Target, a bacterial alkylhydroperoxidase: MRYRSFHERLIKAVTTTPGAAPESLRRAVLERTAAVPQPLTRYVDTVARHAYKVTDADVAGLKDAGYSDDAIFEITVAAAVGAAMHRLHRGMAALRGEEPD

Starting antibody Fv: VH: EVQLVESGGGLVQPGGSLRLSCVASGLTSDYYIMSWVRQAPGKGLEWVSAISIFFGLTYYSDSVKGRFTISRDSSMNTLYLQMDSLRVEDTAVYFCARERPRDNPRSFFYYRYIDYWGQGTLVTVSS VL: QSVVTQPPSVSAAPGQKVTISCSGGSFDSDYFIPSWYQQLPGTAPKLLIYDNSKRASGIPDRFSGSKSGTSATLDITGLQTGDEADYYCGTSDPSTGHYVFGGGTKLTVL

The two are predicted to dock like this:
């Protein structure tokens, strides 16, 4: 892939930079392969699939569940980056004339 | 045609180490997961470890975490399983496998299935 | 850890139908999307069914899969002696990020 170095740096920044959200949680949200705590599940799904539907009430609900502003930011970034990487993969497959996932 | 060819199996004593290799050919993208699945003699399939090729993230079953390390050499299309601190219960045929992540419209989480399997390499851990 | 359960064995005569079940009772049904694998004696497994009901390339239509909630089935009609094998269901376990297999079902063609 022509952009491998960029991909690797972006993934590393999301998953290994010290932060308020645990690295294991950021990895789960990024790759979408493991469950996250239930309050986060609907939120990260909305960010990944229908980002325009995220509301102030959604964020307030996470704060009420005990997530800090920094944790919510980091989780939001992980969900958005994961969704962007999936869309990039689908776009590159279409350019090559391949079947999408 | 996708082909997965394992090697590196053999006889080793408890506490020893062994490195398995899987040479993959015919793969045309990097959006997949490579994994190791083992089968003890007369027993069922047990998933051991996986690496997400696109994301570079690794996963381990509880039975091998801390003892096994999955890795790959992207320039060679080769997957590795470094097995340290081997136990008798690690005796099995080890299969290399390719997992495909698939979007699930009813869930945040991708689901996965294994679309290609190697033929396996035997690891025997015995005194 | 989530558990996937299969009967240890099933049997039927040639030409008959057999059904193999796969239960993921501890799973949320939206996360339970098992695939089916055939392992002929002395060989590696191969994919039969994915995405609940889609057949892998080259798999004849007498193999079919379905799912209801946290229960899935593999149906084999027109049973042949060459279908004698071990059959596994497998699924992603979102609680761990691992992949989980059922215990396997030995199909005997009598």
């Amino acid at each position: 892939m022509r952009y491998r170095s960029f991909h690797e740096r972006l993934i590393k920044a999301v998953t290994t930079t010290p932060g308020a959200a645990p690295e294991s949680l950021r990895r789960a949200v990024l790759e979408r392969t493991a469950a996250v705590p239930q309050p986060l599940t609907r939120y990260v799904d909305t960010v990944a699939r229908h980002a325009y539907k995220v509301t102030d009430a959604d964020v307030a609900g996470l704060k009420d569940a005990g997530y800090s502003d920094d944790a919510i930011f980091e989780i939001t970034v992980a969900a958005a980056v994961g969704a962007a990487m999936h869309r990039l993969h689908r776009g590159m497959a279409a350019l090559r004339g391949e079947e999408p996932d | 045609e996708v082909q997965l060819v394992e090697s590196g199996g053999g006889l080793v004593q408890p506490g020893g180490s062994l490195r398995l290799s899987c040479v993959a050919s015919g793969l045309t993208s990097d959006y997949y997961i490579m994994s190791w699945v083992r089968q003890a003699p007369g027993k069922g399939l047990e998933w051991v470890s996986a690496i997400s090729i696109f994301f570079g993230l690794t996963y381990y079953s509880d039975s091998v975490k801390g003892r096994f390390t999955i890795s790959r050499d992207s320039s060679m299309n080769t997957l590795y399983l470094q097995m340290d601190s081997l136990r008798v219960e690690d005796t099995a045929v080890y299969f290399c496998a390719r997992e495909r992540p698939r979007d699930n419209p009813r869930s945040f989480f991708y689901y996965r299935y294994i679309d290609y399997w190697g033929q396996g390499t035997l690891v025997t851990v015995s005194s | 850890q989530s558990v996937v359960t299969q009967p240890p064995s099933v049997s039927a005569a040639p030409g008959q139908k057999v059904t193999i079940s796969c239960s993921g009772g501890s799973f949320d049904s939206d996360y339970f999307i098992p695939s089916w694998y055939q392992q002929l004696p002395g060989t590696a497994p191969k994919l039969l069914i994915y995405d609940n009901s889609k057949r892998a390339s080259g798999i004849p239509d007498r193999f079919s899969g379905s799912k209801s909630g946290t229960s899935a089935t593999l149906d084999i009609t027109g049973l042949q002696t060459g279908d004698e094998a071990d059959y596994y269901c497998g699924t992603s376990d979102p609680s761990t990020g691992h992949y989980v297999f059922g215990g396997g079902t030995k199909l005997t063609v009598l």

The site was mainly helical and centred on target residues Arg27 to Ala35. CDR-H2 of the heavy chain (HC) covered target Ile11, Leu30, Glu31 and Met85, while CDR-H3 surrounded Arg32 and reached Arg49 and Asp101. CDR-H1 met target His86 and His89, and the light chain (LC) bonded to the backbone of Ala35.

Binder residues are marked HC or LC, unmarked residues belong to the target, and numbering is sequential along each chain. All structures and outcomes described here were predicted computationally, and none was measured. Each mutant was made from and compared with the working design, the best found up to that point.

HC p.Tyr59Leu replaced a CDR-H2 tyrosine that hydrogen-bonded to Glu31 and Thr33. There was reason to expect neither stronger nor weaker binding. The leucine made no stable target contact, suggesting that the tyrosine's bonds contributed little net benefit.

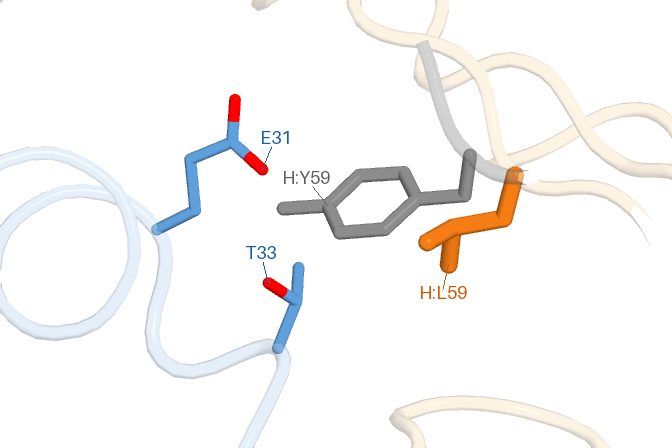
HC p.Tyr59Leu beside Glu31 and Thr33, with the old side chain gray, the new one orange and target residues blue. Dashes in these pictures mark polar contacts in a single prediction; the discussion ignores those that don't recur across predictions.

HC p.Arg102Pro and HC p.Phe109Tyr changed CDR-H3, where the arginine grazed Pro100 and Asp101 and the phenylalanine lay against Ala34 and Ala35. The pair appeared to leave predicted binding about the same. The proline had no steady contact, and the tyrosine shifted onto Thr33 and Ala34. HC Asp103 lost its salt bridges to Arg32 and Arg49, perhaps offset by a new bridge between HC Arg72 and Glu8.

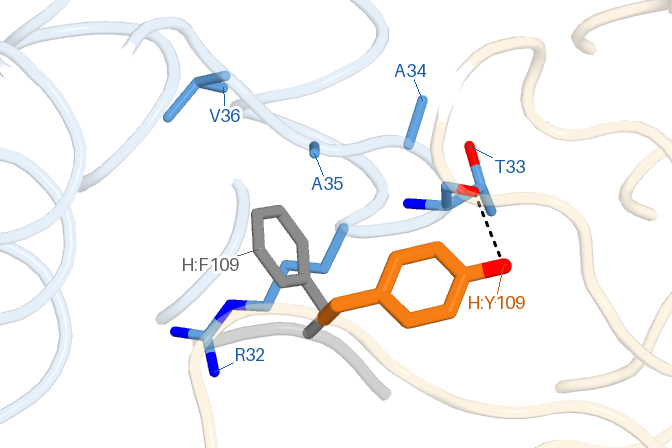
HC p.Phe109Tyr beside target residues Arg32 to Val36.

HC p.Leu57Phe was combined with HC p.Pro105Asp. The CDR-H2 leucine had rested on Arg27 and Glu31, and the CDR-H3 proline had only just reached Arg49. The computed effect on binding was neutral. The phenylalanine added Ile11 and Leu30, and the aspartate paired with Arg90. However, salt bridges from HC Arg100 to Asp101 and HC Asp103 to Arg32 disappeared, so gains and losses may have cancelled.

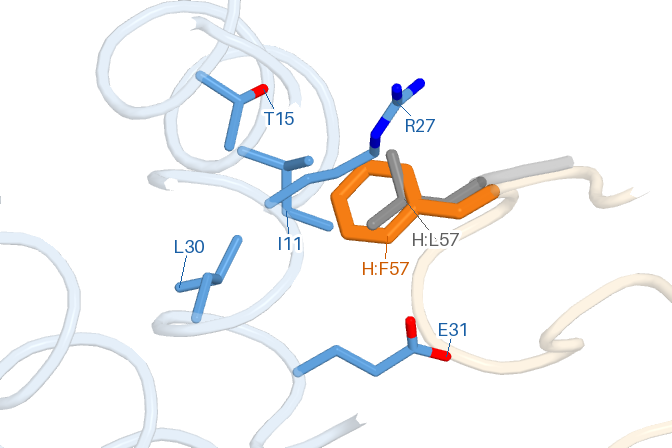
HC p.Leu57Phe among target Ile11, Thr15, Arg27, Leu30 and Glu31.

HC p.Leu57Phe was then made alone, again replacing the leucine on Arg27 and Glu31. The substitution greatly enhanced predicted affinity, and this mutant became the working design. The ring kept those contacts and extended to Ile11 and Leu30, probably engaging the patch more fully than leucine had. HC Thr28 also gained a hydrogen bond to Glu98. By comparison, HC p.Pro105Asp had apparently masked the benefit in the preceding mutant.

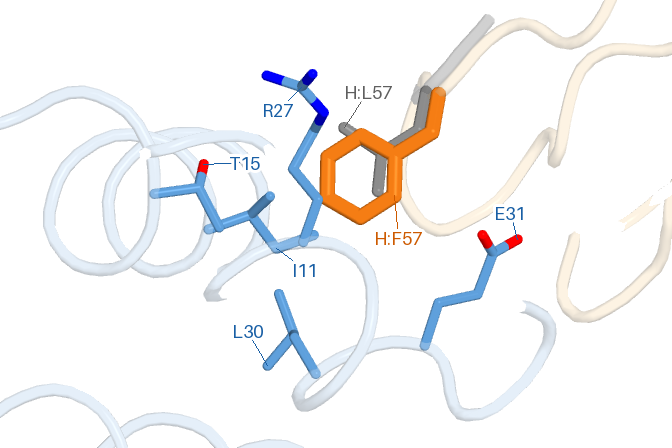
HC p.Leu57Phe with target Ile11, Arg27, Leu30 and Glu31.

HC p.Phe57Asp and HC p.Phe109Val removed, respectively, that new ring and the ring now touching Ala34, Ala35 and Thr41. Binding was expected to be neither stronger nor weaker. The aspartate formed a salt bridge with Arg27 but sat near the like-charged Glu31, which lost its bond to HC Ser52. The valine covered Thr33 to Ala35. Charge pairing or the valine's fit may have compensated for lost packing.

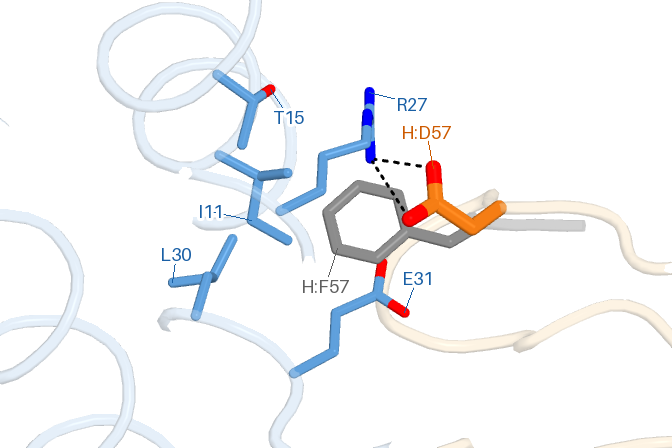
HC p.Phe57Asp with target Ile11, Arg27, Leu30 and Glu31.

HC p.Phe57Thr put a small polar residue in place of the ring spanning Ile11, Arg27, Leu30 and Glu31. It appeared to have essentially no effect on modelled binding. The threonine hydrogen-bonded to Arg27 and Glu31, and the HC Phe55 backbone bonded to Arg27, although HC Ser52 again released Glu31. Polar bonds could apparently stand in for aromatic packing here.

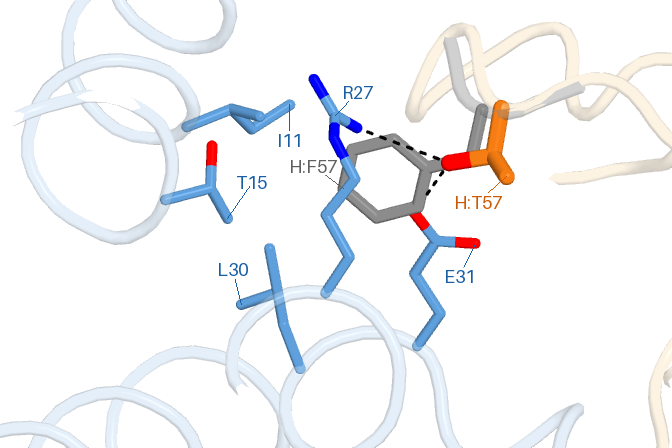
HC p.Phe57Thr with target Ile11, Arg27, Leu30 and Glu31.

HC p.Phe57Leu reverted the same ring, while HC p.Phe108Tyr altered a CDR-H3 residue lodged among Val29, Arg32, Val44, Asp45 and Ala48. The predicted effect on binding was strongly negative. The leucine gave up Ile11 and Leu30, the tyrosine bonded to the Val29 backbone but left Ala48, and HC Tyr110 lost its hydrogen bond to His86. Given the earlier gain from HC Phe57, the reversion alone could plausibly explain the decline.

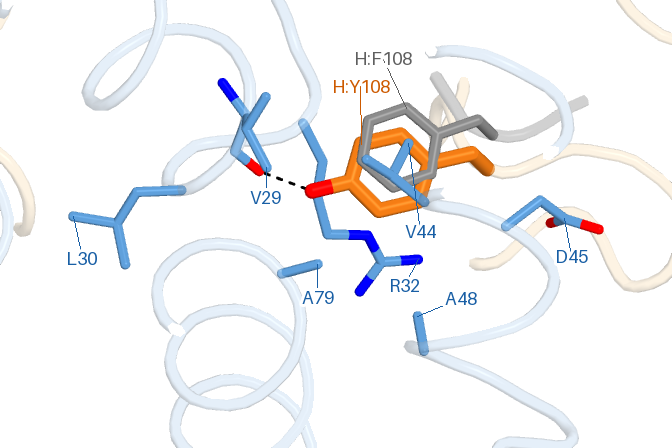
HC p.Phe108Tyr among target Val29, Arg32, Val44, Asp45 and Ala48.

HC p.Tyr31Ser and HC p.Tyr113Phe replaced a CDR-H1 tyrosine that bonded to His86 and lay against His86 and His89, and a CDR-H3 tyrosine that brushed Asp101. Together they appeared to impair predicted binding. The serine retained only His89, the phenylalanine had no stable contact, and HC Tyr110 lost a hydrogen bond to Arg32. Uncovering His86 was a likely cause, though the mutations were not separated.

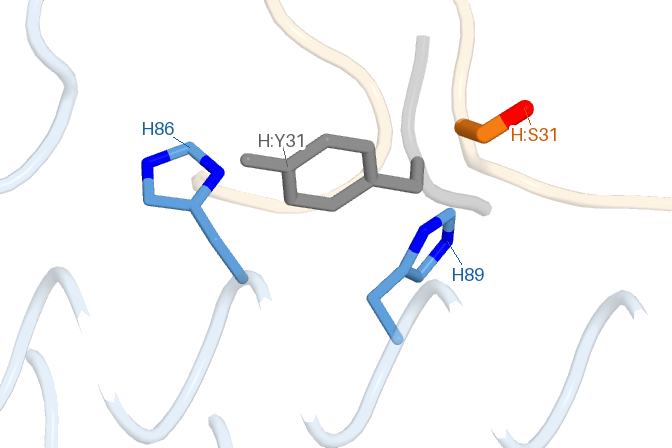
HC p.Tyr31Ser beside target His86 and His89.

LC p.Gly97Asp added a side chain to a CDR-L3 glycine that scarcely touched Thr33 and Ala34. The substitution reduced predicted affinity. The aspartate pressed against Ala34, while HC Tyr59 lost its bond to Thr33, HC Phe109 left Thr41 and HC Phe54 left Ile11. Extra bulk beside this target loop may have disturbed the heavy chain's fit.

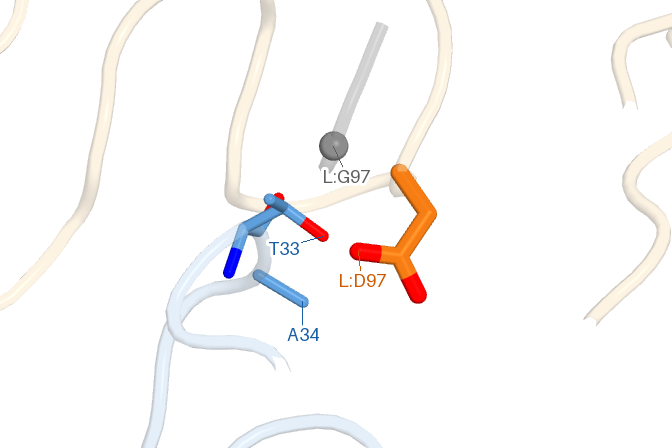
LC p.Gly97Asp beside target Thr33 and Ala34.

HC p.Tyr31Leu exchanged the tyrosine on His86 and His89 for an aliphatic residue. There was reason to expect weaker binding. The leucine touched only His89, and HC Phe54 lost Ile11, although HC Ser29 gained a bond to His89. Neither serine nor leucine reached His86, suggesting that the long aromatic side chain suited these histidines better.

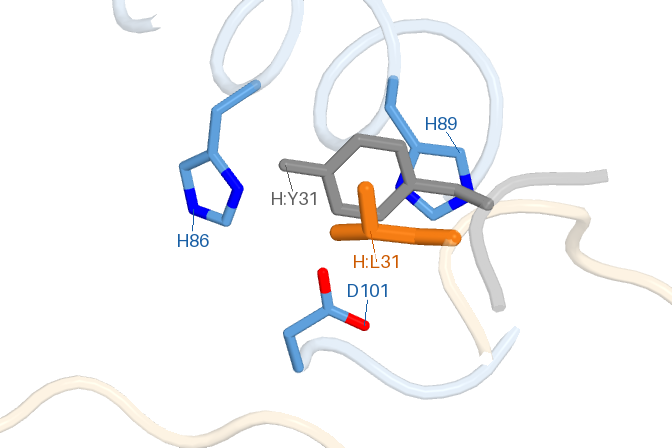
HC p.Tyr31Leu with target His86, His89 and Asp101.

HC p.Phe108Tyr and HC p.Phe109Val were next combined. The first ring had occupied the pocket lined by Val29, Arg32, Val44, Asp45 and Ala48, and the second had touched Ala34, Ala35 and Thr41. The pair appeared to improve predicted binding and entered the working design. The tyrosine hydrogen-bonded to the Val29 backbone while keeping most pocket contacts, the valine followed Thr33 to Ala35, and HC Tyr31 gained Met85. A satisfied hydroxyl and a compact neighbour may both have helped, but neither mutation was tested alone.

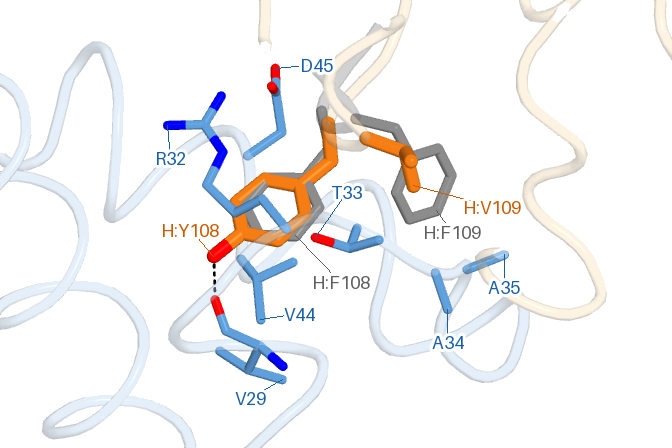
HC p.Phe108Tyr and HC p.Phe109Val with target Val29, Arg32 to Ala35, Val44 and Asp45.

HC p.Tyr59Lys and HC p.Pro101Leu replaced the tyrosine that now bonded to Glu31 and leaned on Thr33, and a CDR-H3 proline that grazed Asp101. The computed effect on binding was positive, and both were carried forward. The lysine formed a salt bridge with Glu31 and a hydrogen bond with Thr33, whereas the leucine only brushed Thr33 and Asp101. Charge complementarity was a plausible reason, although a contribution from the leucine to loop shape could not be excluded.

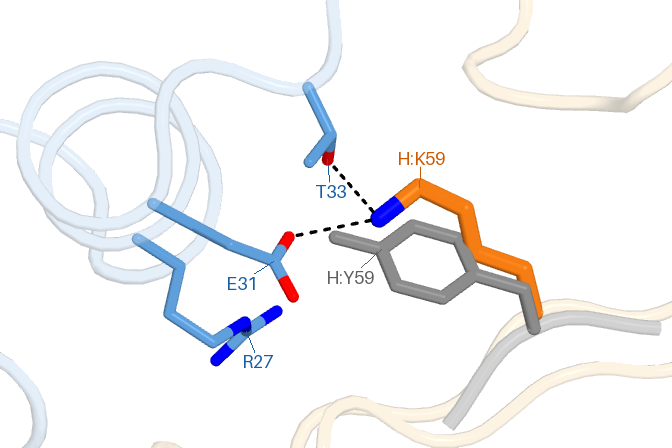
HC p.Tyr59Lys with target Arg27, Glu31 and Thr33.

HC p.Arg100Phe removed the CDR-H3 arginine that formed a salt bridge with Asp101. The substitution was about neutral with respect to predicted affinity. The phenylalanine found no steady partner. The bridge, at the very end of the target chain, may have been too exposed or mobile to matter much.

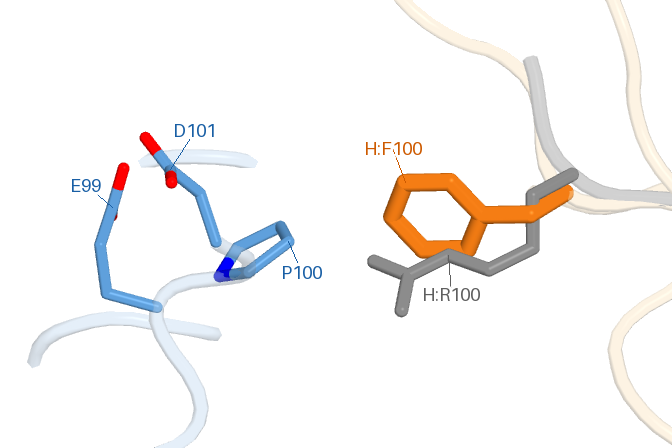
HC p.Arg100Phe with target Glu99, Pro100 and Asp101.

HC p.Phe55Met and LC p.Gly97Leu changed the CDR-H2 ring set against Ile11, Leu30, Glu31 and Met85, and the glycine near Thr33 and Ala34. The mutant was expected to bind more weakly. The methionine missed Met85, the leucine met Ala34, and HC Lys59 lost its bond to Thr33. Poorer hydrophobic filling, crowding at the target loop or both may have been responsible.

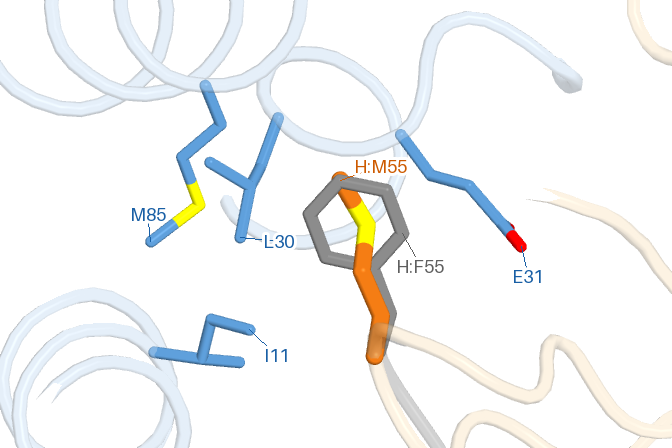
HC p.Phe55Met among target Ile11, Leu30, Glu31 and Met85.

HC p.Leu101Ile and LC p.Pro94Ala altered the leucine that brushed Thr33 and Asp101, and the CDR-L3 proline whose backbone bonded to that of Ala35. They appeared to impair modelled binding. The alanine kept that bond and the isoleucine still grazed Asp101, so local contacts did not explain the result. Elsewhere, HC Tyr108 moved off Val29 toward Val36 and Thr41, and HC Ser107 lost its backbone bond to Arg49, suggesting a shift in CDR-H3.

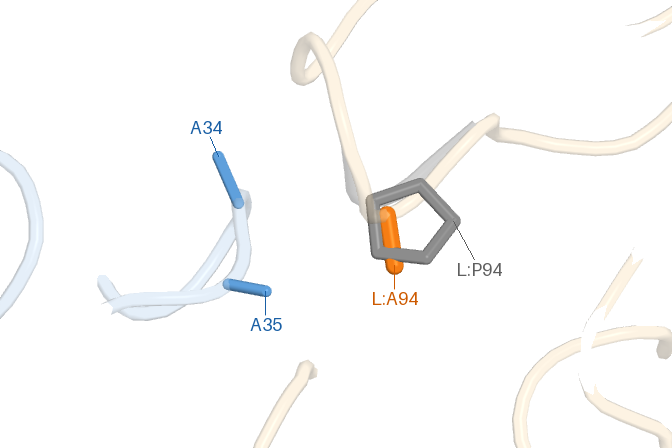
LC p.Pro94Ala beside target Ala34 and Ala35.

HC p.Pro105Glu and LC p.Pro94His replaced the proline that skimmed Arg49 and the proline bonded to Ala35. The predicted effect on binding was neutral. The glutamate barely reached Arg49, while the histidine kept the backbone bond and added packing against Ala35. That gain may have balanced the loss of the HC Asn104 backbone bond to Arg49.

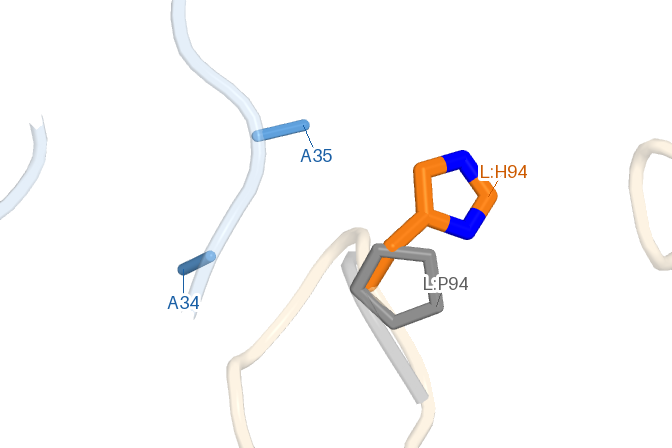
LC p.Pro94His beside target Ala34 and Ala35.

The best design overall carried HC p.Leu57Phe, p.Tyr59Lys, p.Pro101Leu, p.Phe108Tyr and p.Phe109Val, with the LC unchanged. It was predicted to bind far better than the starting Fv, and its interface was modelled with confidence.

Final design: VH: EVQLVESGGGLVQPGGSLRLSCVASGLTSDYYIMSWVRQAPGKGLEWVSAISIFFGFTKYSDSVKGRFTISRDSSMNTLYLQMDSLRVEDTAVYFCARERLRDNPRSYVYYRYIDYWGQGTLVTVSS VL: QSVVTQPPSVSAAPGQKVTISCSGGSFDSDYFIPSWYQQLPGTAPKLLIYDNSKRASGIPDRFSGSKSGTSATLDITGLQTGDEADYYCGTSDPSTGHYVFGGGTKLTVL

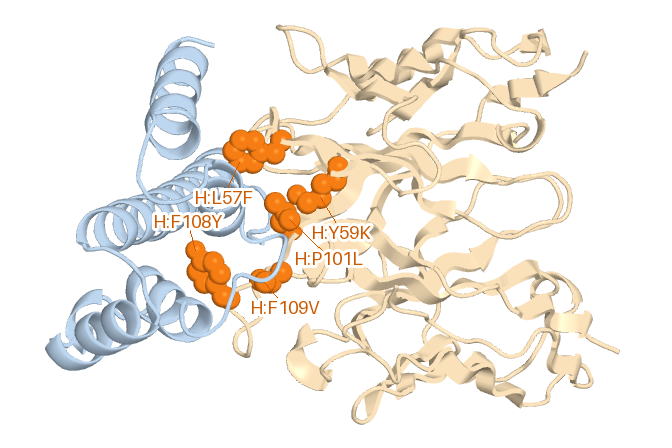
The final complex, with the target pale blue, the binder pale orange and side chains that differ from the start as orange spheres.

The predictions favored a binder whose CDR-H2 covered Ile11, Leu30 and Met85 with aromatic rings, supplied by HC Phe54, HC Phe55 and HC Phe57. At HC position 57, phenylalanine far outperformed leucine, but threonine bonding to Arg27 and Glu31 served about equally. Nearby, HC Lys59, introduced with HC Leu101, matched the charge of Glu31. In CDR-H3, the favored arrangement placed HC Tyr108 on the Val29 backbone beside a compact HC Val109, while the unmutated HC Tyr110 and HC Asp103 held Arg32. HC position 31 favored tyrosine against His86 and His89, whereas the HC Arg100 salt bridge seemed dispensable.

The predictions argued against shortening HC Tyr31, placing aspartate at HC position 105 or enlarging LC Gly97. They also cast doubt on methionine at HC position 55 and on HC Ile101 with LC Ala94, although that evidence came only from double mutants.